The target is a bacterial protein containing a domain like those of translation elongation factor EF-Tu. Its site is a face of β-strands and adjoining loops, where a nonpolar patch is bordered by charged and polar side chains.

Target sequence: MAEKKIGEVVKFFAKPSVAAVKIEEGELAVGDNIKFSGHTTDFTDVVQSMEVNNVSVQKAVAGDFIGIKVSDRVRPGDEVFKVIPD

Starting sequence of the 71-residue helical minibinder: SQKEKEELRRLMKEAIEAAAAGDEEAVIRLLINIHLLIMKLIDRGFPHLISADILEKYKKLMAEYFPDEDQ

Computed backbone of the complex, before any changes:
Amino acid sequence: MAEKKIGEVVKFFAKPSVAAVKIEEGELAVGDNIKFSGHTTDFTDVVQSMEVNNVSVQKAVAGDFIGIKVSDRVRPGDEVFKVIPD
Amino acid sequence: SQKEKEELRRLMKEAIEAAAAGDEEAVIRLLINIHLLIMKLIDRGFPHLISADILEKYKKLMAEYFPDEDQ
């Protein structure tokens, strides 16, 4: 199992449980395994949907700011990794 | 740039209309997307495209729908 850092959390919207993420390198696609890691954060989710500019997208690349539904709380500054199964 | 400025204005108009209609779910989704676009504009060096009027309305709606959630 490999982890590649792709970005960081910039904001968490608690009511809808949405993480706003800046993608800093690499790419992310619907269906990928994504890991959030920080001082109080350590969990993995599956990317079920992503939005960019109020449009659902299947893929996000470096420079994108995206919204991702998450299963647990994240905090600004938490690191975001793409998890590649063996 | 000018396309993203126009999109920001459109999203804000939709959010205000949704708020007037009492459609909280729509407001929340639109505010998330407004936030993402604002962050993108700032990150890419275009903060001047965010009008004072838009920023004021954004701050007001964010405070109403996401009180004390983010610092």

The target's Val10, Phe13, Pro16, Val18, Ala20 and Phe65 form the patch, with Lys11, Lys15, Lys22, Glu51, Asn53 and Asn54 around it. The binder lays its second helix across this surface, supported by its other helices and its tail. All structures and outcomes described here are computed predictions, and none comes from an experiment. Each step modifies the reference, the best design so far, and its substitutions are carried forward only if predicted binding improves.

As a variant of the starting reference, the design with tyrosine in place of Asp43 is a weaker predicted binder. The aspartate, on the second helix, forms a salt bridge with the target's Lys22 and rests against Phe65. Tyrosine touches both but carries no charge, which suggests that its ring cannot make up for the lost ion pair.

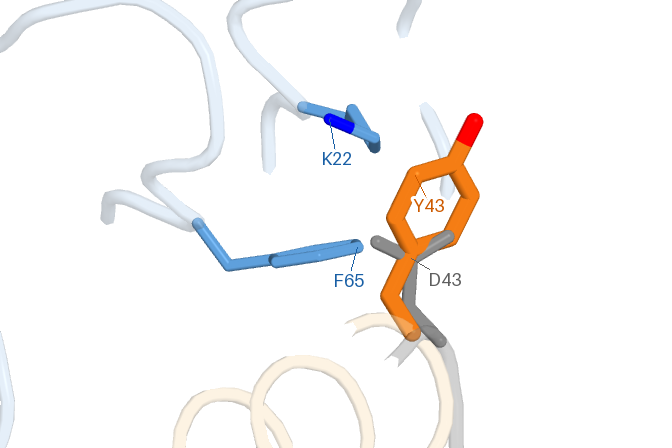
Tyrosine in place of Asp43 beside the target's Lys22 and Phe65, with the old side chain gray, the new one orange and target residues blue. Only one of the repeated predictions is pictured each time, with dashes for its possible hydrogen bonds; the text follows the consensus of the predictions, so the two can differ.

The variant with glutamine in place of Asn33 is no different from the reference in modelled binding. The longer amide keeps the hydrogen bonds to the target's Glu51 and the backbone of Asn54. The bond to the Asn54 side chain is lost, as is the salt bridge from binder Arg29 to Glu51, at no apparent net cost.

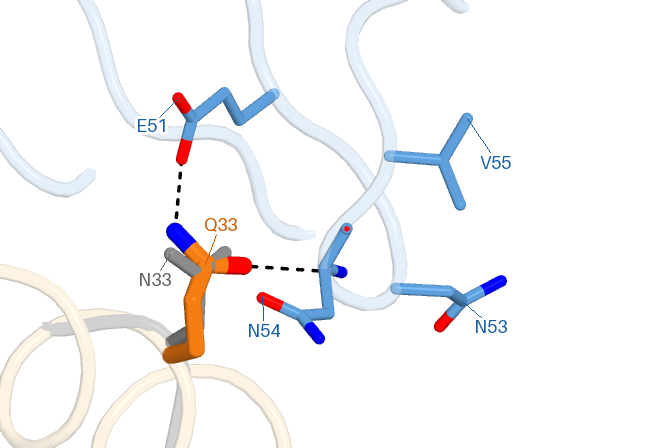
Glutamine in place of Asn33, with the target's Glu51, Asn53 and Asn54.

Relative to the reference, glutamine in place of Ile28, methionine in place of His35 and tyrosine in place of Arg44 together seem to leave predicted complex formation unaffected. Methionine still lies against the target's Lys11 and Phe13, and tyrosine preserves the hydrogen bond to the Gly63 backbone. Glutamine only grazes Lys15 and Pro16, where isoleucine sits closely, but any cost is hidden in the combination.

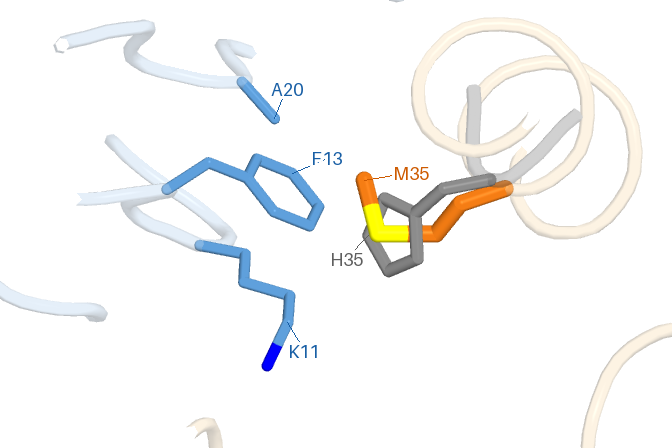
Methionine in place of His35, with the target's Lys11, Phe13 and Ala20.

With glutamine in place of Leu37, the computed interaction is undisturbed. Either side chain merely brushes the target's Asn53, so this second-helix position appears peripheral. The salt bridge between binder Arg29 and target Glu51 again disappears without evident penalty.

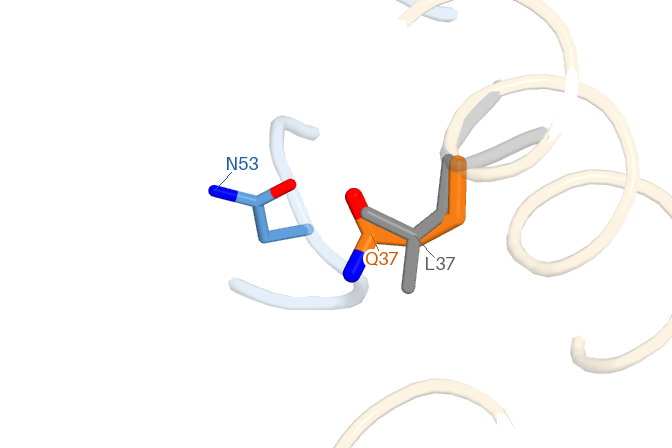
Glutamine in place of Leu37, near the target's Asn53.

A step combining isoleucine in place of Asn33, alanine in place of Arg44 and glutamine in place of Glu69 gives a weaker predicted binder than the reference. Isoleucine still touches the target's Asn54 but cannot hydrogen-bond to it or to Glu51, and alanine falls short of Gly63. In the tail, glutamine keeps the contacts with target Ala14 and adds Phe13. The lost hydrogen bonds of Asn33 are a plausible cause, though the step does not isolate them.

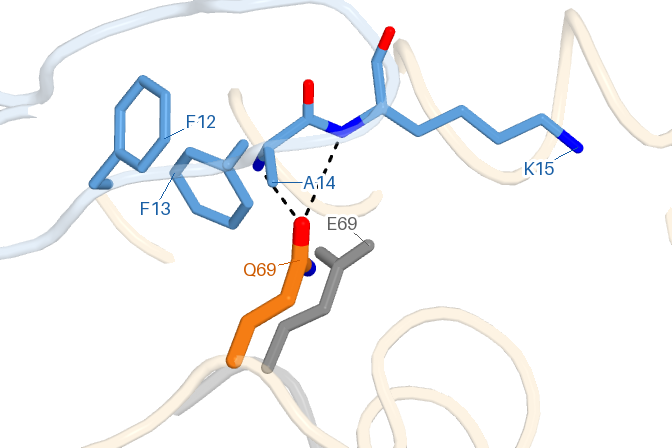
Glutamine in place of Glu69, with the target's Phe12, Phe13, Ala14 and Lys15.

The variant with glycine in place of Asp70 is expected to bind about as well as the reference. This tail residue skims the target's Lys11 and Phe12 as aspartate, and Lys11 alone as glycine, so there is probably little to lose. Binder Glu69 gains a contact with target Phe13, with no clear benefit.

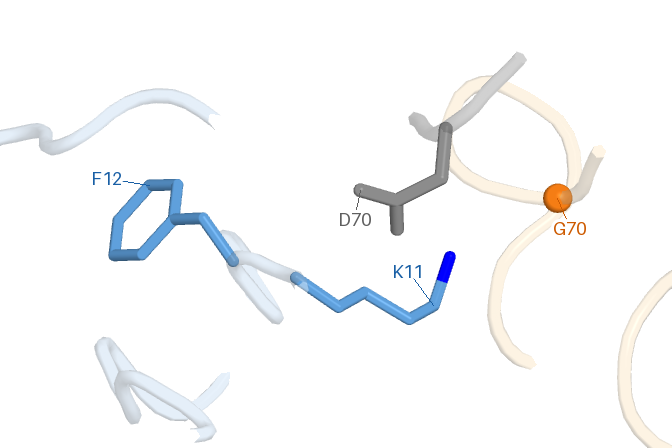
Glycine in place of Asp70, near the target's Lys11 and Phe12.

Relative to the reference, methionine in place of Phe66 is predicted to favor complex formation. Both side chains, in the loop after the third helix, lie against the target's Phe13 and Pro16, so the contacts alone do not explain the gain. A flexible thioether may fit those rings more comfortably than a rigid phenyl group does. The Met66 design becomes the reference.

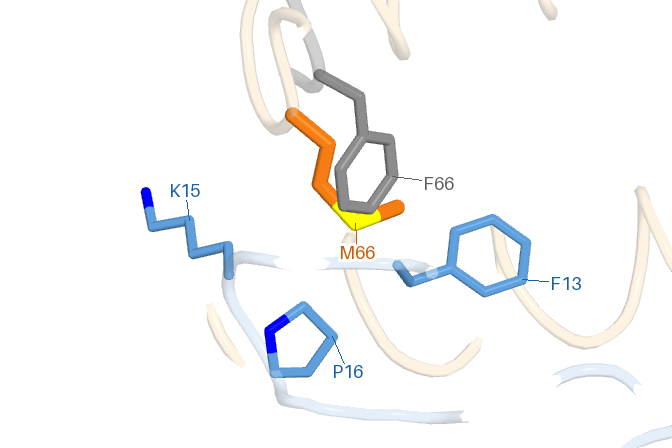
Methionine in place of Phe66, with the target's Phe13, Lys15 and Pro16.

With methionine in place of Ile38, the modelled interaction is essentially unchanged. Although the position belongs to the second helix, neither residue makes lasting contact with the target, and isoleucine stays.

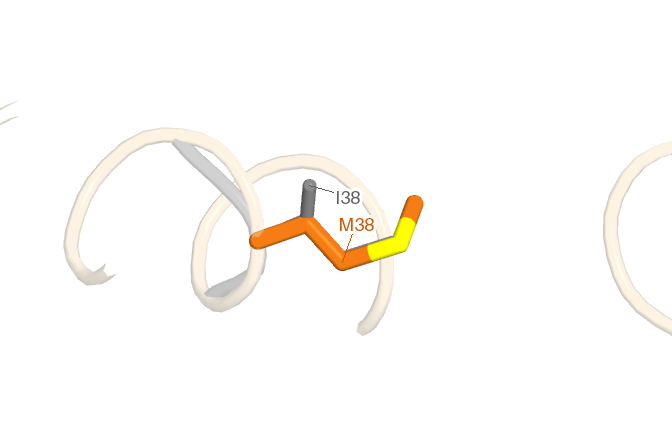
Methionine in place of Ile38, with no target residue near enough to show.

The design with leucine in place of Ile32, valine in place of Leu37 and methionine in place of Arg44 is a far weaker predicted binder than the reference. Leucine keeps the target's Phe13 and Val18 but loses Pro16, while valine remains at the fringe of Asn53. Methionine gives up the hydrogen bond to Gly63, and binder Tyr65 loses its backbone hydrogen bond to target Lys15. Altered branching at position 32 may disturb how the helix sits, but no single substitution can be blamed.

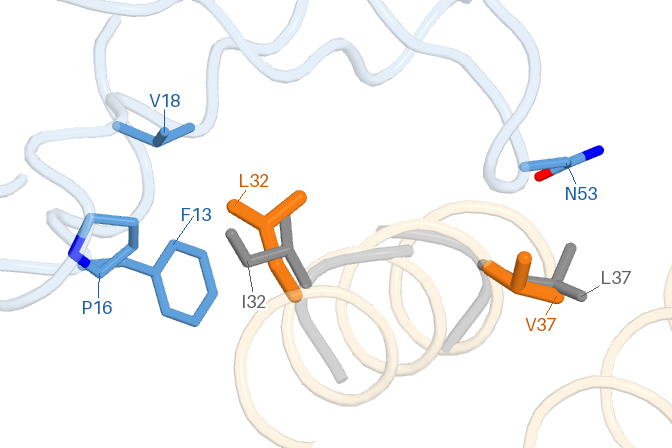
Leucine in place of Ile32 and valine in place of Leu37, with the target's Phe13, Pro16, Val18 and Asn53.

The variant with leucine in place of Glu7, histidine in place of Arg29 and valine in place of Ile32 is computed to be a stronger binder than the reference. Leucine, on the first helix, settles against the target's Asn53, which glutamate scarcely reaches. Histidine exchanges the salt bridge to Glu51 for a hydrogen bond. Valine retains Phe13 while releasing Pro16 and Val18, and binder Asn33 loses its bond to the Asn54 backbone. The new packing may outweigh these losses, though the credit cannot be divided. All three substitutions join Met66 in the reference.

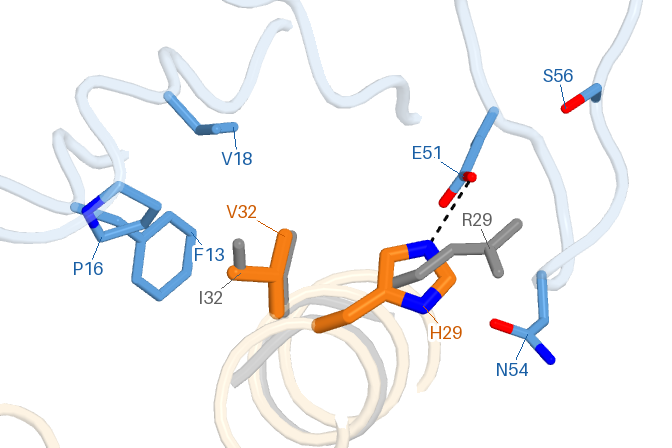
Valine in place of Ile32 and histidine in place of Arg29, with the target's Phe13, Pro16, Val18 and Glu51.

Relative to this reference, leucine in place of Ile28, tyrosine in place of Leu37 and isoleucine in place of Glu69 are together predicted to disfavor complex formation. Leucine holds the target's Lys15 but loses Pro16, tyrosine leans on Asn53, and isoleucine maintains contact with Ala14. Binder Arg44 also loses its hydrogen bond to Gly63. Poorer coverage of Pro16 is one possible cause among these changes.

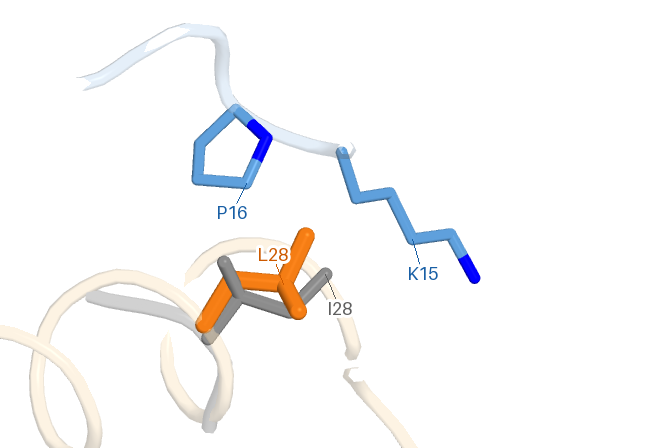
Leucine in place of Ile28, with the target's Lys15 and Pro16.

With lysine in place of Arg44, the predicted interaction is undisturbed. Lysine preserves the charge but drops the hydrogen bond to the backbone of target Gly63. That bond therefore seems dispensable, and is an unlikely explanation for the earlier setbacks in which it disappears.

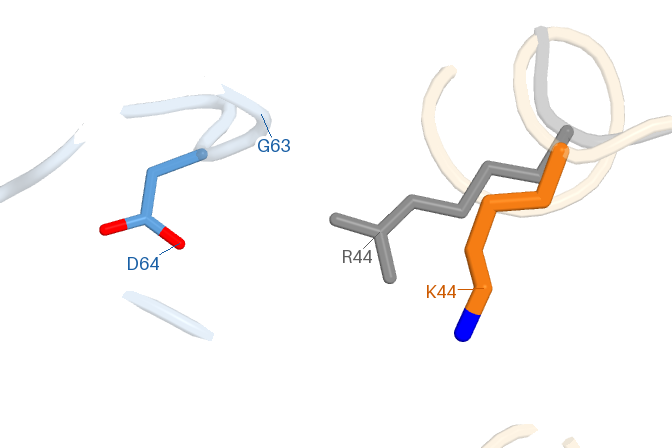
Lysine in place of Arg44, near the target's Gly63 and Asp64.

As a variant of the reference, the design with alanine in place of Ile28 is expected to be a weaker binder. A methyl group cannot span the gap to the target's Lys15 and Pro16, whose hydrocarbon portions isoleucine covers. Binder Asn33 regains its bond to the Asn54 backbone and binder Glu69 reaches target Arg73, but these apparently do not repay the lost packing.

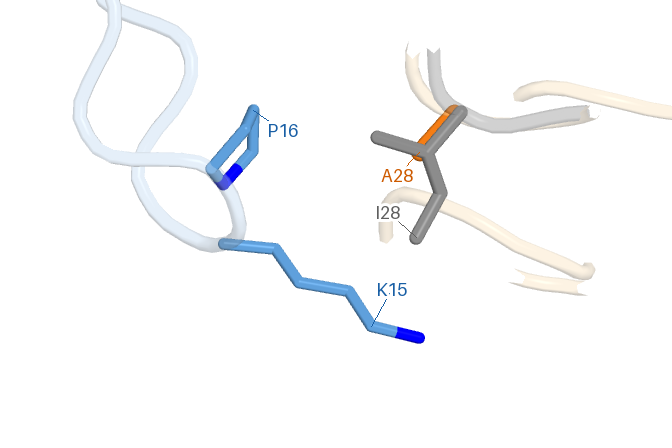
Alanine in place of Ile28, with the target's Lys15 and Pro16.

The variant with glutamate in place of Tyr65 is no different from the reference in computed binding. This third-helix residue engages the target's Lys15 through a backbone hydrogen bond, which survives the exchange. That probably explains why such dissimilar side chains serve equally.

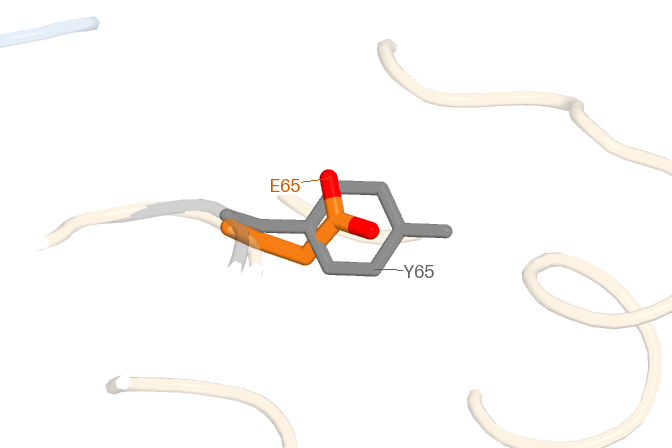
Glutamate in place of Tyr65, with no target residue close enough to be drawn.

Relative to the reference, phenylalanine in place of His35 seems to favor formation of the modelled complex. Histidine lies against the target's Lys11 and Phe13, and phenylalanine keeps both while extending to Val10 and Ala20. The larger, less polar ring appears better matched to this hydrophobic part of the strands. Phe35 is carried into the reference.

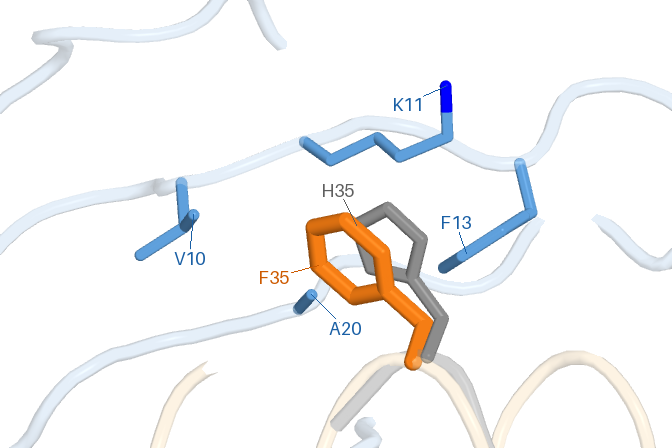
Phenylalanine in place of His35, with the target's Val10, Lys11, Phe13 and Ala20.

With glycine in place of Leu36, the predicted interaction is undermined. Leucine nestles among the target's Ala20, Phe65 and Ile66, whereas glycine makes only glancing contact with Phe65. Binder Lys40 also loses a hydrogen bond to Asn53, and Met66 its contact with target Lys15. Glycine probably leaves a cavity and may loosen the helix as well.

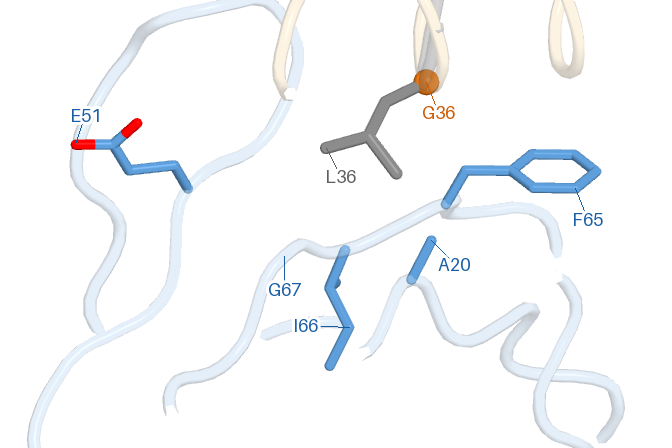
Glycine in place of Leu36, with the target's Ala20, Phe65 and Ile66.

A step with methionine in place of Val32, serine in place of Met39 and glutamate in place of Tyr65 yields a weaker predicted binder than the reference. Met32 adds the target's Pro16 and Val18 to its contacts, and binder Glu69 engages Phe13 and Ala14. Serine, however, keeps Phe65 but loses Val10, while binder Lys40 and Met66 again let go of Asn53 and Lys15. Since Glu65 is neutral when tried alone, crowding at position 32 or lost nonpolar bulk at 39 is the likelier cause.

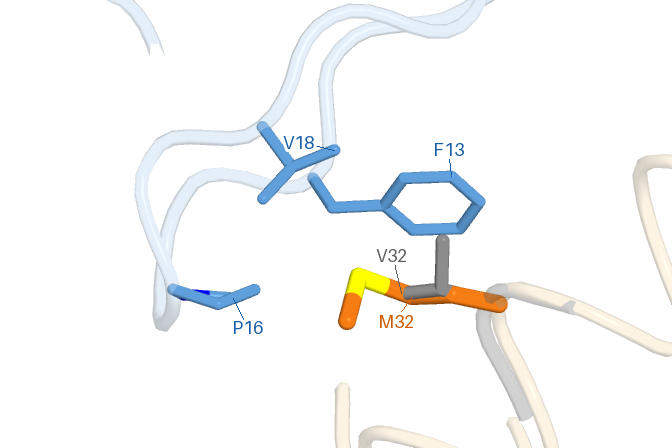
Methionine in place of Val32, with the target's Phe13, Pro16 and Val18.

The variant with isoleucine in place of Phe35 is computed to be a weaker binder than the reference. Isoleucine touches only the target's Phe13, giving up Val10, Lys11 and Ala20. Hydrophobicity alone thus seems insufficient here without the reach and breadth of the ring.

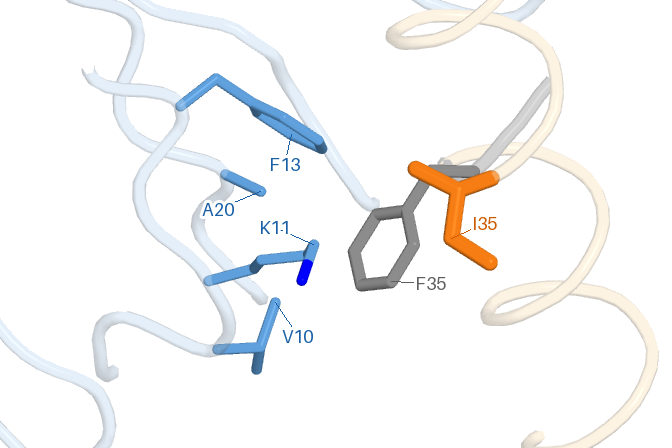
Isoleucine in place of Phe35, with the target's Val10, Lys11, Phe13 and Ala20.

The best design overall carries Leu7, His29, Val32, Phe35 and Met66. It is predicted to bind far better than the starting design, and its interface is modelled with confidence.

Its sequence: SQKEKELLRRLMKEAIEAAAAGDEEAVIHLLVNIFLLIMKLIDRGFPHLISADILEKYKKLMAEYMPDEDQ

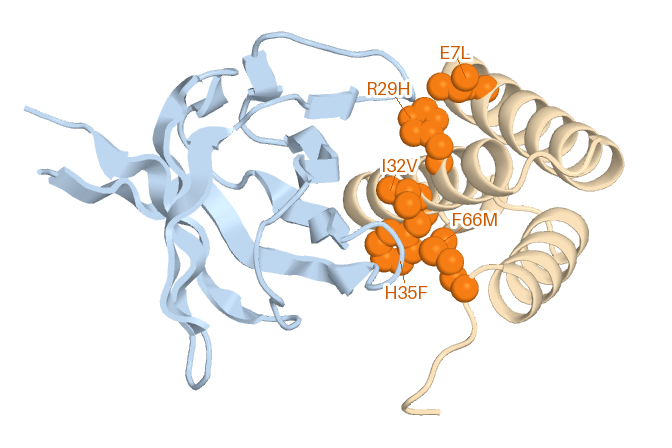
The whole final complex, with the target pale blue, the binder pale orange and the side chains that differ from the start as orange spheres.

The predictions favor a binder whose second helix covers the target's nonpolar patch with closely fitted side chains. The clearest preferences are a phenyl ring at binder position 35, spanning the target's Val10, Lys11, Phe13 and Ala20; leucine at 36, against Ala20, Phe65 and Ile66; and isoleucine at 28, over Lys15 and Pro16. Beyond that helix, methionine is favored over phenylalanine at 66. A compact β-branched residue at 32, methionine at 39 and leucine at 7 also appear suitable, though their evidence comes only from combined substitutions.

At the rim, the predictions favor an acidic residue at binder position 43 opposite the target's Lys22 and, less certainly, hydrogen-bonding side chains at 29 and 33 facing Glu51 and Asn54. Binder positions 37, 38, 44, 65 and 70 tolerate the single substitutions tried. The changes to avoid are cutting back the side chains at 28 or 36, exchanging the ring at 35 for a short branched chain, and trading the salt bridge at 43 for aromatic bulk.